The target is trafficking protein particle complex subunit 2-like, from Sternorrhyncha.

Target sequence: MANRYYFVMVGREDNPLYQRGFSCKEANDNENKYYYEFIAHASLDLLDEQVWQTDHMYLKTIDKFNDMMVSAFVTPTGVKFLMVHDSKNEEGIKKFFTSVYELFIKYSLNPFYKINTPINSTYFDSKVNFLGRKFLTGN

Starting nanobody, numbered sequentially along the chain: QVQLVESGGGLVQSGDSLRLSCTASGRTSELDETGWYRQAPGKRRELVADIYSGGDTRYADSVKGRFTISRDNTKDTVYLQMNSLKPEDTAVYYCNAADFESDKLYWGKGTQVTVSS

Predicted starting complex, target first:
Amino acid sequence: MANRYYFVMVGREDNPLYQRGFSCKEANDNENKYYYEFIAHASLDLLDEQVWQTDHMYLKTIDKFNDMMVSAFVTPTGVKFLMVHDSKNEEGIKKFFTSVYELFIKYSLNPFYKINTPINSTYFDSKVNFLGRKFLTGN
Amino acid sequence: QVQLVESGGGLVQSGDSLRLSCTASGRTSELDETGWYRQAPGKRRELVADIYSGGDTRYADSVKGRFTISRDNTKDTVYLQMNSLKPEDTAVYYCNAADFESDKLYWGKGTQVTVSS
């Protein structure tokens, strides 16, 4: 049975920048999308508390809700990454976050991208999908 | 155990230039991202400029064309050349570095830059 992963990027004011599910079946389930977004949003206060306890970008699991966990990654600009998931694959999630952060840095070099705004790029989305297959779901 | 030490801050007049330096000391590792952030009183810390290990650079809109970030790997030092300074540039400037392999963030203690009119 494939694990569920729902990835969210949030800006400095907890504004949404990007979201995507991984798993063909679960990516198409709109009811589960709202559930995962609720879980991710609810965890942001806990994220703010835990940032002060470490000098690491990857915070591991910061929140649990029912059978779902929330893993987090923070950046120096205040952009935050969240993964709502039911996996034990913390190492894969860490590699995914780090690789997406590298991708986001390169995307931010684009003079047409305004910092702290939604990412509306099919190129970015296709690269994130590739990284999700590589580190989260496998091929 | 990496320490970042900033230098070069001070009090200058509008239109002047300053150069900030950030030197990494302690256990050496390849840093993937090094940058300058600033925080004015009552404001949130914001990116000024950073440089990625491959040499690509990024700047805040408010400093484009006036500030230049550069790196000297032989000295483990990142520079911020600040030209045409404005009173709005007054802030504590912090050096930050990230090591993706260890997933560690390092912050310096900051250096004050004050630009009088």

All structures here are models, and every verdict on binding is a prediction drawn from them, not a measurement.

## Mutant Y52F

We begin in the binder's CDR2 with Y52F, and predicted affinity rises sharply. Tyr52 rests against the target's helical Ile105, while phenylalanine reaches both Ile105 and Leu109. Nearby, the binder's Arg58 gains a hydrogen bond to the target's Ser108. Only a hydroxyl has gone, which suggests that this greasy patch prefers a wholly nonpolar ring. This mutant becomes the incumbent.

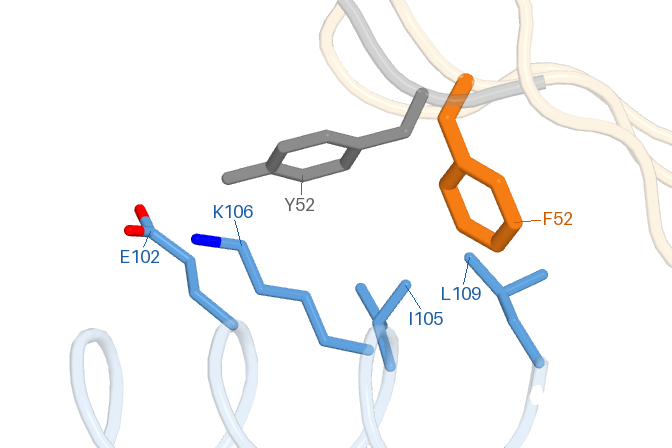
Y52F near the target's Ile105 and Leu109, with the old side chain gray, the new one orange and target residues blue. Here and below, any dashes link polar atoms that lie close in one sampled model; the text follows the consensus of the predictions, so the two can differ.

## Mutant L105F

In CDR3, L105F is strongly disfavored by the calculation. The binder's Leu105 makes a backbone hydrogen bond with the target's Asp55 and lies against Met57 and Pro76. Phenylalanine keeps that bond and touches Asp55, His56, Met57 and Val74, but leaves Pro76. The larger ring may fit poorly despite its new neighbors, and leucine stays.

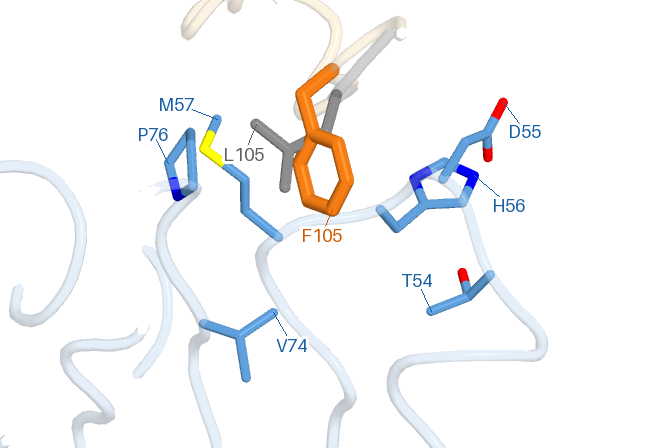
L105F among the target's Asp55, His56, Met57, Val74 and Pro76.

## Mutant F52L

With F52L in CDR2, predicted affinity falls. Leucine still meets the target's Ile105 but trades Leu109 for Lys106, and the binder's Arg58 loses its hydrogen bond to Ser108. Being nonpolar is apparently not enough: the broad face of phenylalanine seems to cover this helix better. We keep Phe52.

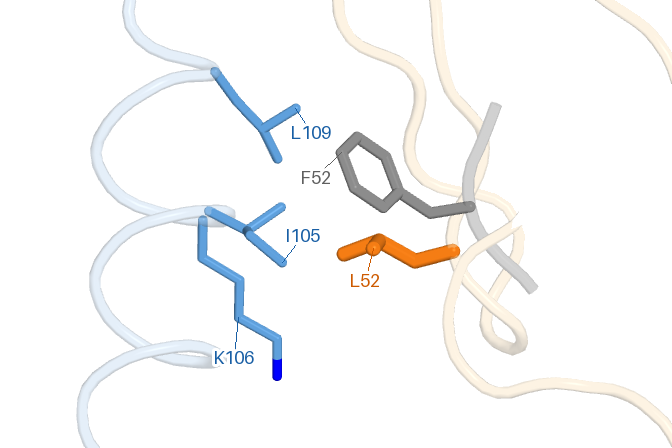
F52L beside the target's Ile105, Lys106 and Leu109.

## Mutant D103E

Lengthening an acid in CDR3, D103E, is predicted to be neutral. Like aspartate, glutamate hydrogen-bonds to the target's His56 and to the backbone of Met57 and Tyr58, and lies against Lys94. The binder's Ala98 and Phe100 slip away from Met57, but the main polar arrangement survives. The incumbent stands.

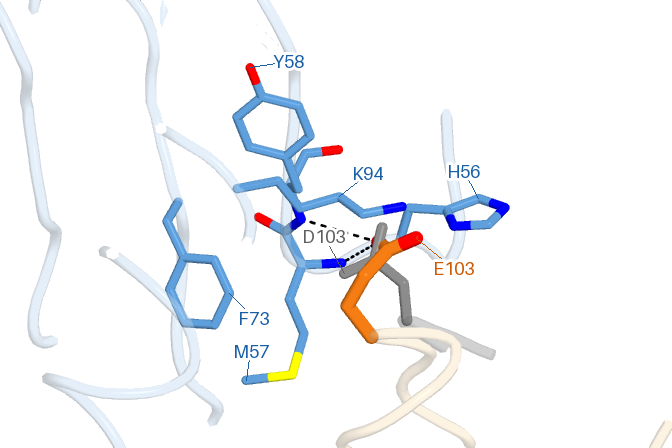
D103E with the target's His56, Met57, Tyr58 and Lys94.

## Mutant D103H

For D103H, the predicted effect is negative. Histidine retains the backbone pairing with the target's Met57, but gives up aspartate's bonds to His56 and Tyr58 and bonds to Thr98 instead. Contacts shift elsewhere too, with one salt bridge gained and another lost. A rigid, polar ring may be an awkward fit here, and we set it aside.

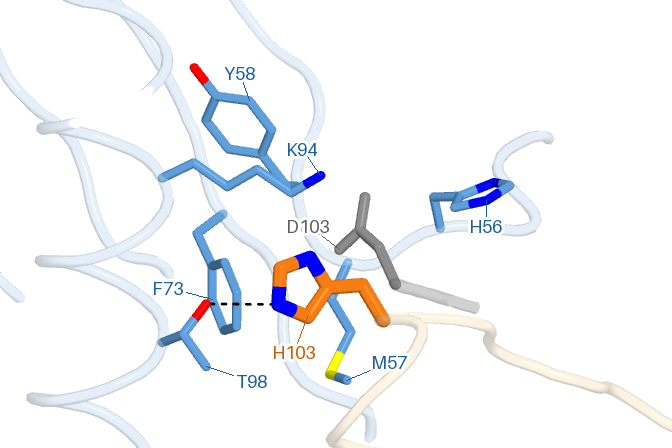
D103H among the target's His56, Met57, Tyr58, Lys94 and Thr98.

## Mutant L105S

L105S puts a small polar residue into CDR3 and is predicted to be highly deleterious. The model no longer places the binder with confidence, so we have no new contacts to read. Serine presumably cannot replace leucine's cover over the target's Met57 and Pro76. Leu105 remains in the binder.

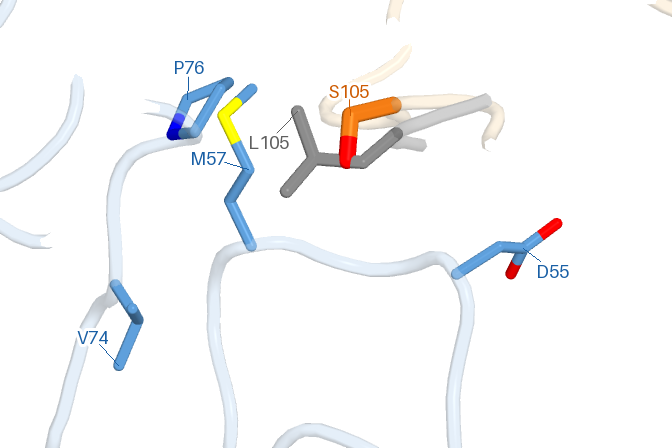
L105S near the target's Asp55, Met57, Val74 and Pro76.

## Mutant D103L

D103L removes a charge from CDR3 and is favored by the calculation. Aspartate's side-chain hydrogen bonds disappear, while the backbone pairing with the target's Met57 holds. Leucine settles against Met57, Phe73, Lys94 and Thr98. A partly buried acid must pay to shed its water, so nonpolar packing may be the better bargain. We carry Leu103 forward in the new incumbent.

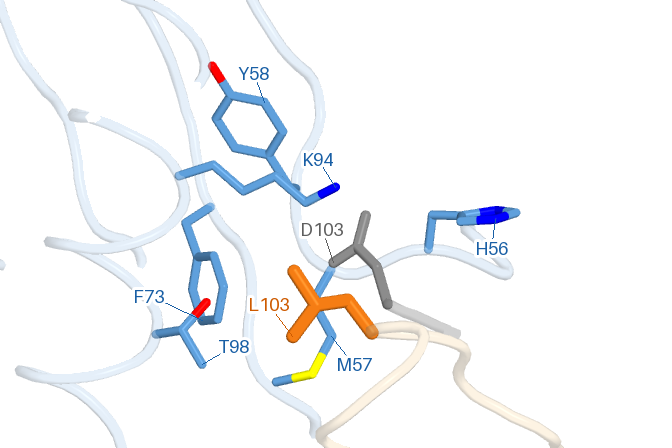
D103L among the target's Met57, Tyr58, Phe73, Lys94 and Thr98.

## Mutant D56T

Back in CDR2, D56T lowers predicted affinity. Both aspartate and threonine lean on the target's Leu109, and nothing else visibly changes, so the contacts do not explain the loss. The binder keeps Asp56.

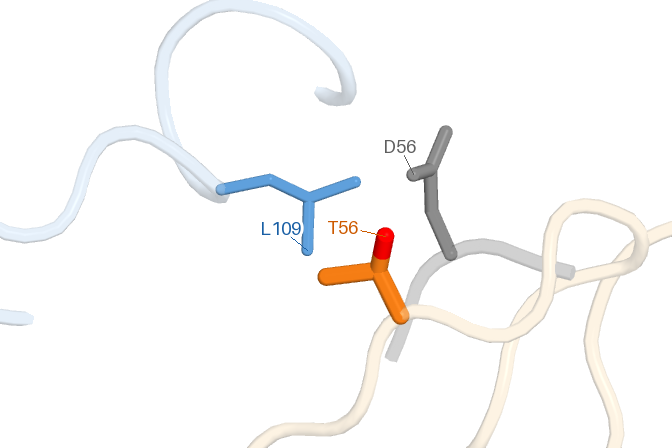
D56T next to the target's Leu109.

## Mutant F52Y

When F52Y restores the original tyrosine to CDR2, predicted affinity falls steeply. This time both rings touch the target's Ile105 and Leu109, so reaching Leu109 cannot be the whole story. The hydroxyl itself is the likely liability, perhaps because it loses water without finding a partner. Phenylalanine stays.

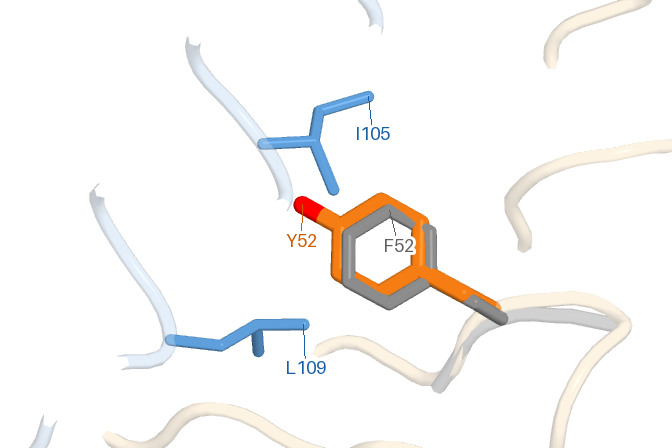
F52Y against the target's Ile105 and Leu109.

## Mutant F52R

At the same position, F52R has a large negative predicted effect. Arginine only grazes the target's Ile105 and Leu109, where phenylalanine sits snugly. The binder's Arg44 picks up salt bridges to the target's Asp14 and Asp48, but these evidently fail to compensate. A flexible, charged chain seems a poor cover for this patch, and the incumbent holds.

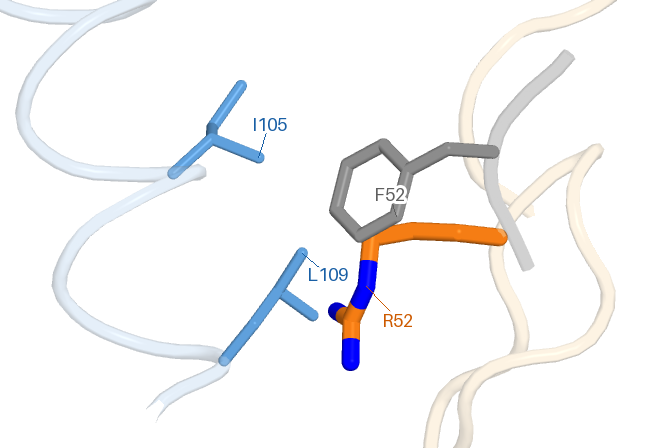
F52R beside the target's Ile105 and Leu109.

## Mutant R58K

R58K preserves a positive charge in CDR2 and is heavily disfavored by the calculation. The binder's Arg58 hydrogen-bonds to the target's Ser108 and lies along Leu109, whereas lysine touches only Ile115. The binder's Leu47 also parts from the target's Thr77. Arginine's reach and flat guanidinium group probably matter more than charge alone, and we retain it.

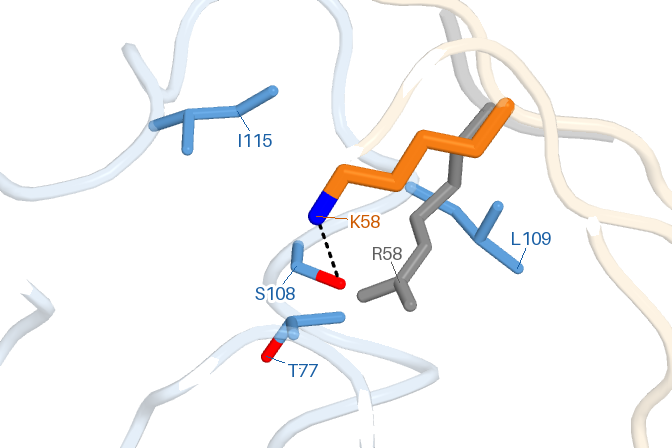
R58K with the target's Thr77, Ser108, Leu109 and Ile115.

## Mutant L103T

Returning to CDR3, L103T leaves predicted affinity essentially unchanged. Threonine keeps the backbone pairing with the target's Met57 and still touches Phe73 and Lys94. It loses Thr98 but hydrogen-bonds to the backbone of Tyr58, plausibly an even exchange. So this site accepts a small, uncharged polar residue too, although Leu103 stays in the incumbent.

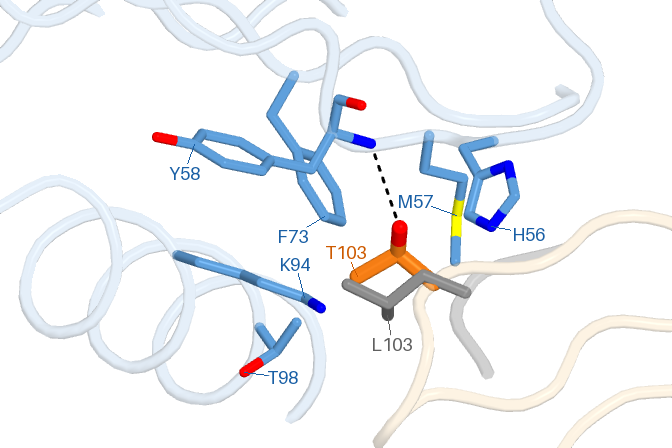
L103T among the target's Met57, Tyr58, Phe73, Lys94 and Thr98.

## Mutant E33W

In CDR1, E33W is predicted to be beneficial. Glutamate's hydrogen bond to the target's Tyr101 is lost, and tryptophan lies against the loop residues Pro76 and Thr77. The binder's Tyr37 stops packing there, instead meeting the target's Trp52 and hydrogen-bonding to the backbone of Pro76. Aromatic rings pack well on proline, which may account for the gain along with this rearrangement. Trp33 joins the incumbent.

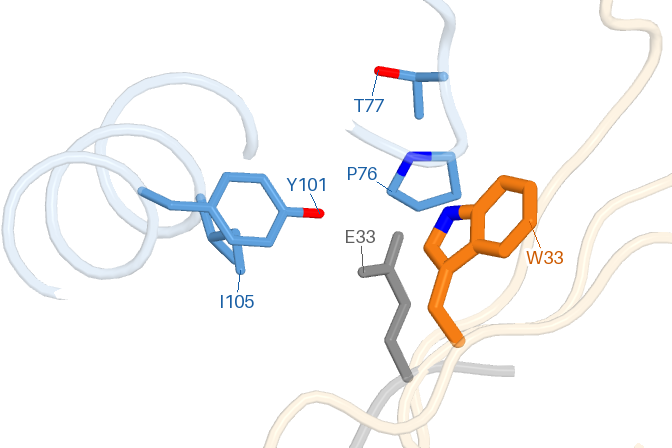
E33W near the target's Pro76, Thr77, Tyr101 and Ile105.

## Mutant L105D

With L105D in CDR3, predicted affinity drops dramatically, and no reliable bound arrangement emerges. Leucine lies against the target's Asp55, Met57 and Pro76. Aspartate would put a negative charge beside another acid and remove nonpolar cover, either of which could hurt. We discard the mutation.

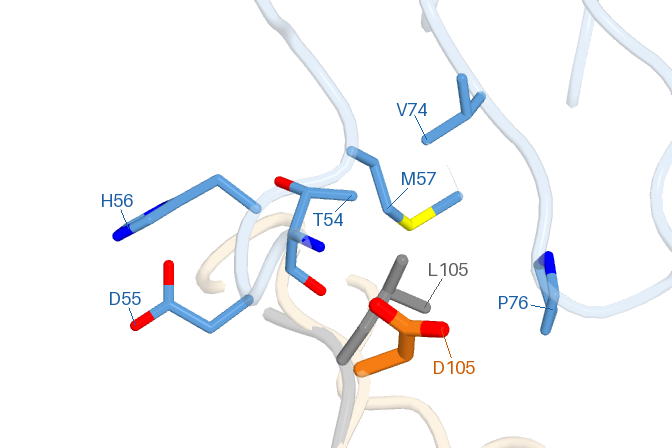
L105D laid onto the earlier design's pose, near the target's Asp55, Met57 and Pro76.

## Mutant L105P

The predicted effect of L105P is strongly negative, again without a trustworthy model of the complex. Proline has no backbone NH and restricts the loop's shape, so it could disrupt the backbone bond to the target's Asp55. It also lacks leucine's reach. The incumbent is unchanged.

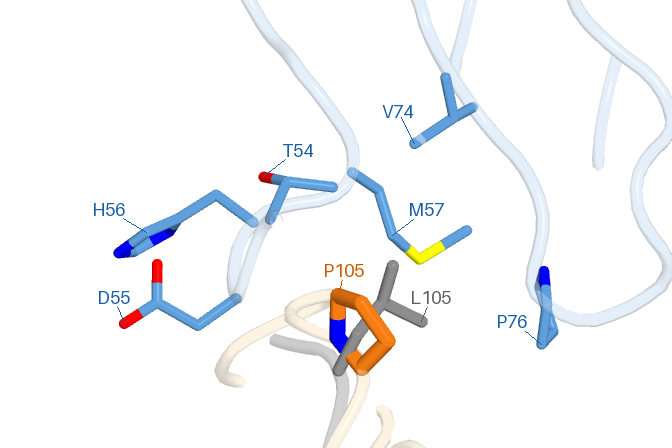
L105P laid onto the earlier design's pose, near the target's Asp55, Met57 and Pro76.

## Mutant N96Y

At the base of CDR3, N96Y is predicted to be very deleterious. Asparagine merely brushes the target's Pro76, while tyrosine presses against it, and the binder's Tyr37 regains contacts on that loop. However, the binder's Trp33 and Leu47 lose the target's Thr77, and its Phe52 loses Leu109. The added bulk appears to displace useful neighbors, so Asn96 stays.

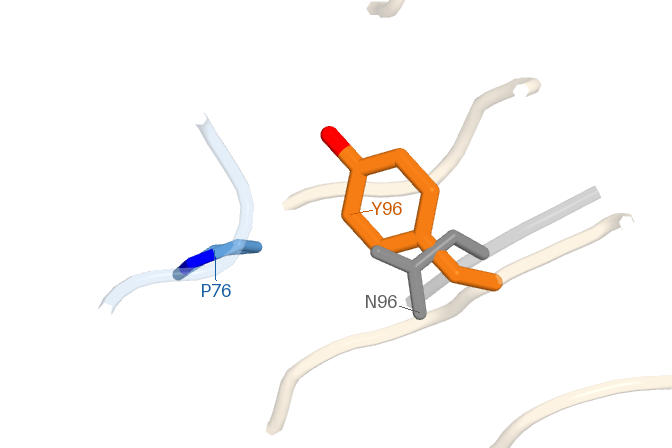
N96Y beside the target's Pro76.

## Mutant F100Y

Adding a hydroxyl in CDR3, F100Y, makes no appreciable predicted difference. Phenylalanine touches the target's Met57, Tyr101 and Ile105. Tyrosine lets go of Met57 but keeps the helix contacts and hydrogen-bonds to Tyr101. That new bond may offset the lost packing, and we keep Phe100.

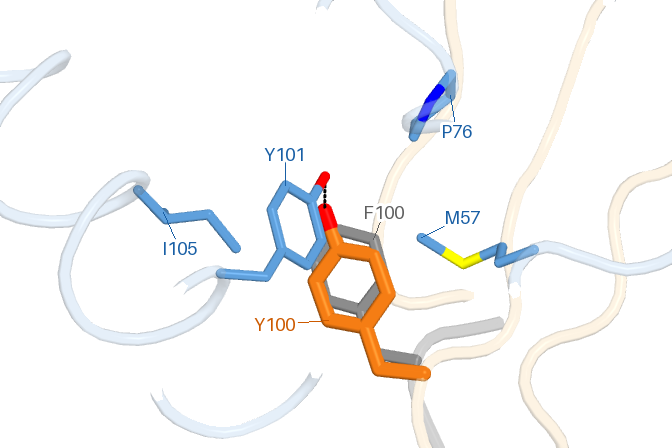
F100Y with the target's Met57, Pro76, Tyr101 and Ile105.

## What this target wants

The best design overall carries E33W, Y52F and D103L. Its predicted affinity is far above that of the starting nanobody, and its interface is modeled with confidence.

Final sequence: QVQLVESGGGLVQSGDSLRLSCTASGRTSELDWTGWYRQAPGKRRELVADIFSGGDTRYADSVKGRFTISRDNTKDTVYLQMNSLKPEDTAVYYCNAADFESLKLYWGKGTQVTVSS

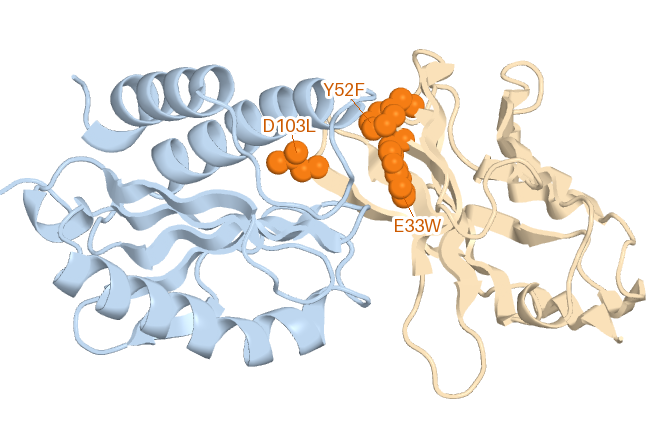
The final complex, with the target pale blue, the binder pale orange and side chains that differ from the start as orange spheres.

Along the target's helix, the predictions favor a nonpolar aromatic ring at binder position 52, covering Ile105 and Leu109, with arginine at 58 bonding to Ser108. Binder position 56 does better with aspartate than threonine, while 100 accepts phenylalanine or tyrosine.

Around the target's Met57 and Pro76, they favor leucine at binder position 105, leucine or threonine at 103, and tryptophan at 33. The backbone bonds from binder residues 103 and 105 to the target's Met57 and Asp55 persist in every improved design and look worth preserving.

The calculation argues against tyrosine, leucine or arginine at binder position 52, lysine at 58, a bulky ring at 96, histidine or a return to an acid at 103, and every replacement tried at 105. Overall, it favors well-fitted nonpolar packing around those backbone bonds, even at the cost of some side-chain hydrogen bonds.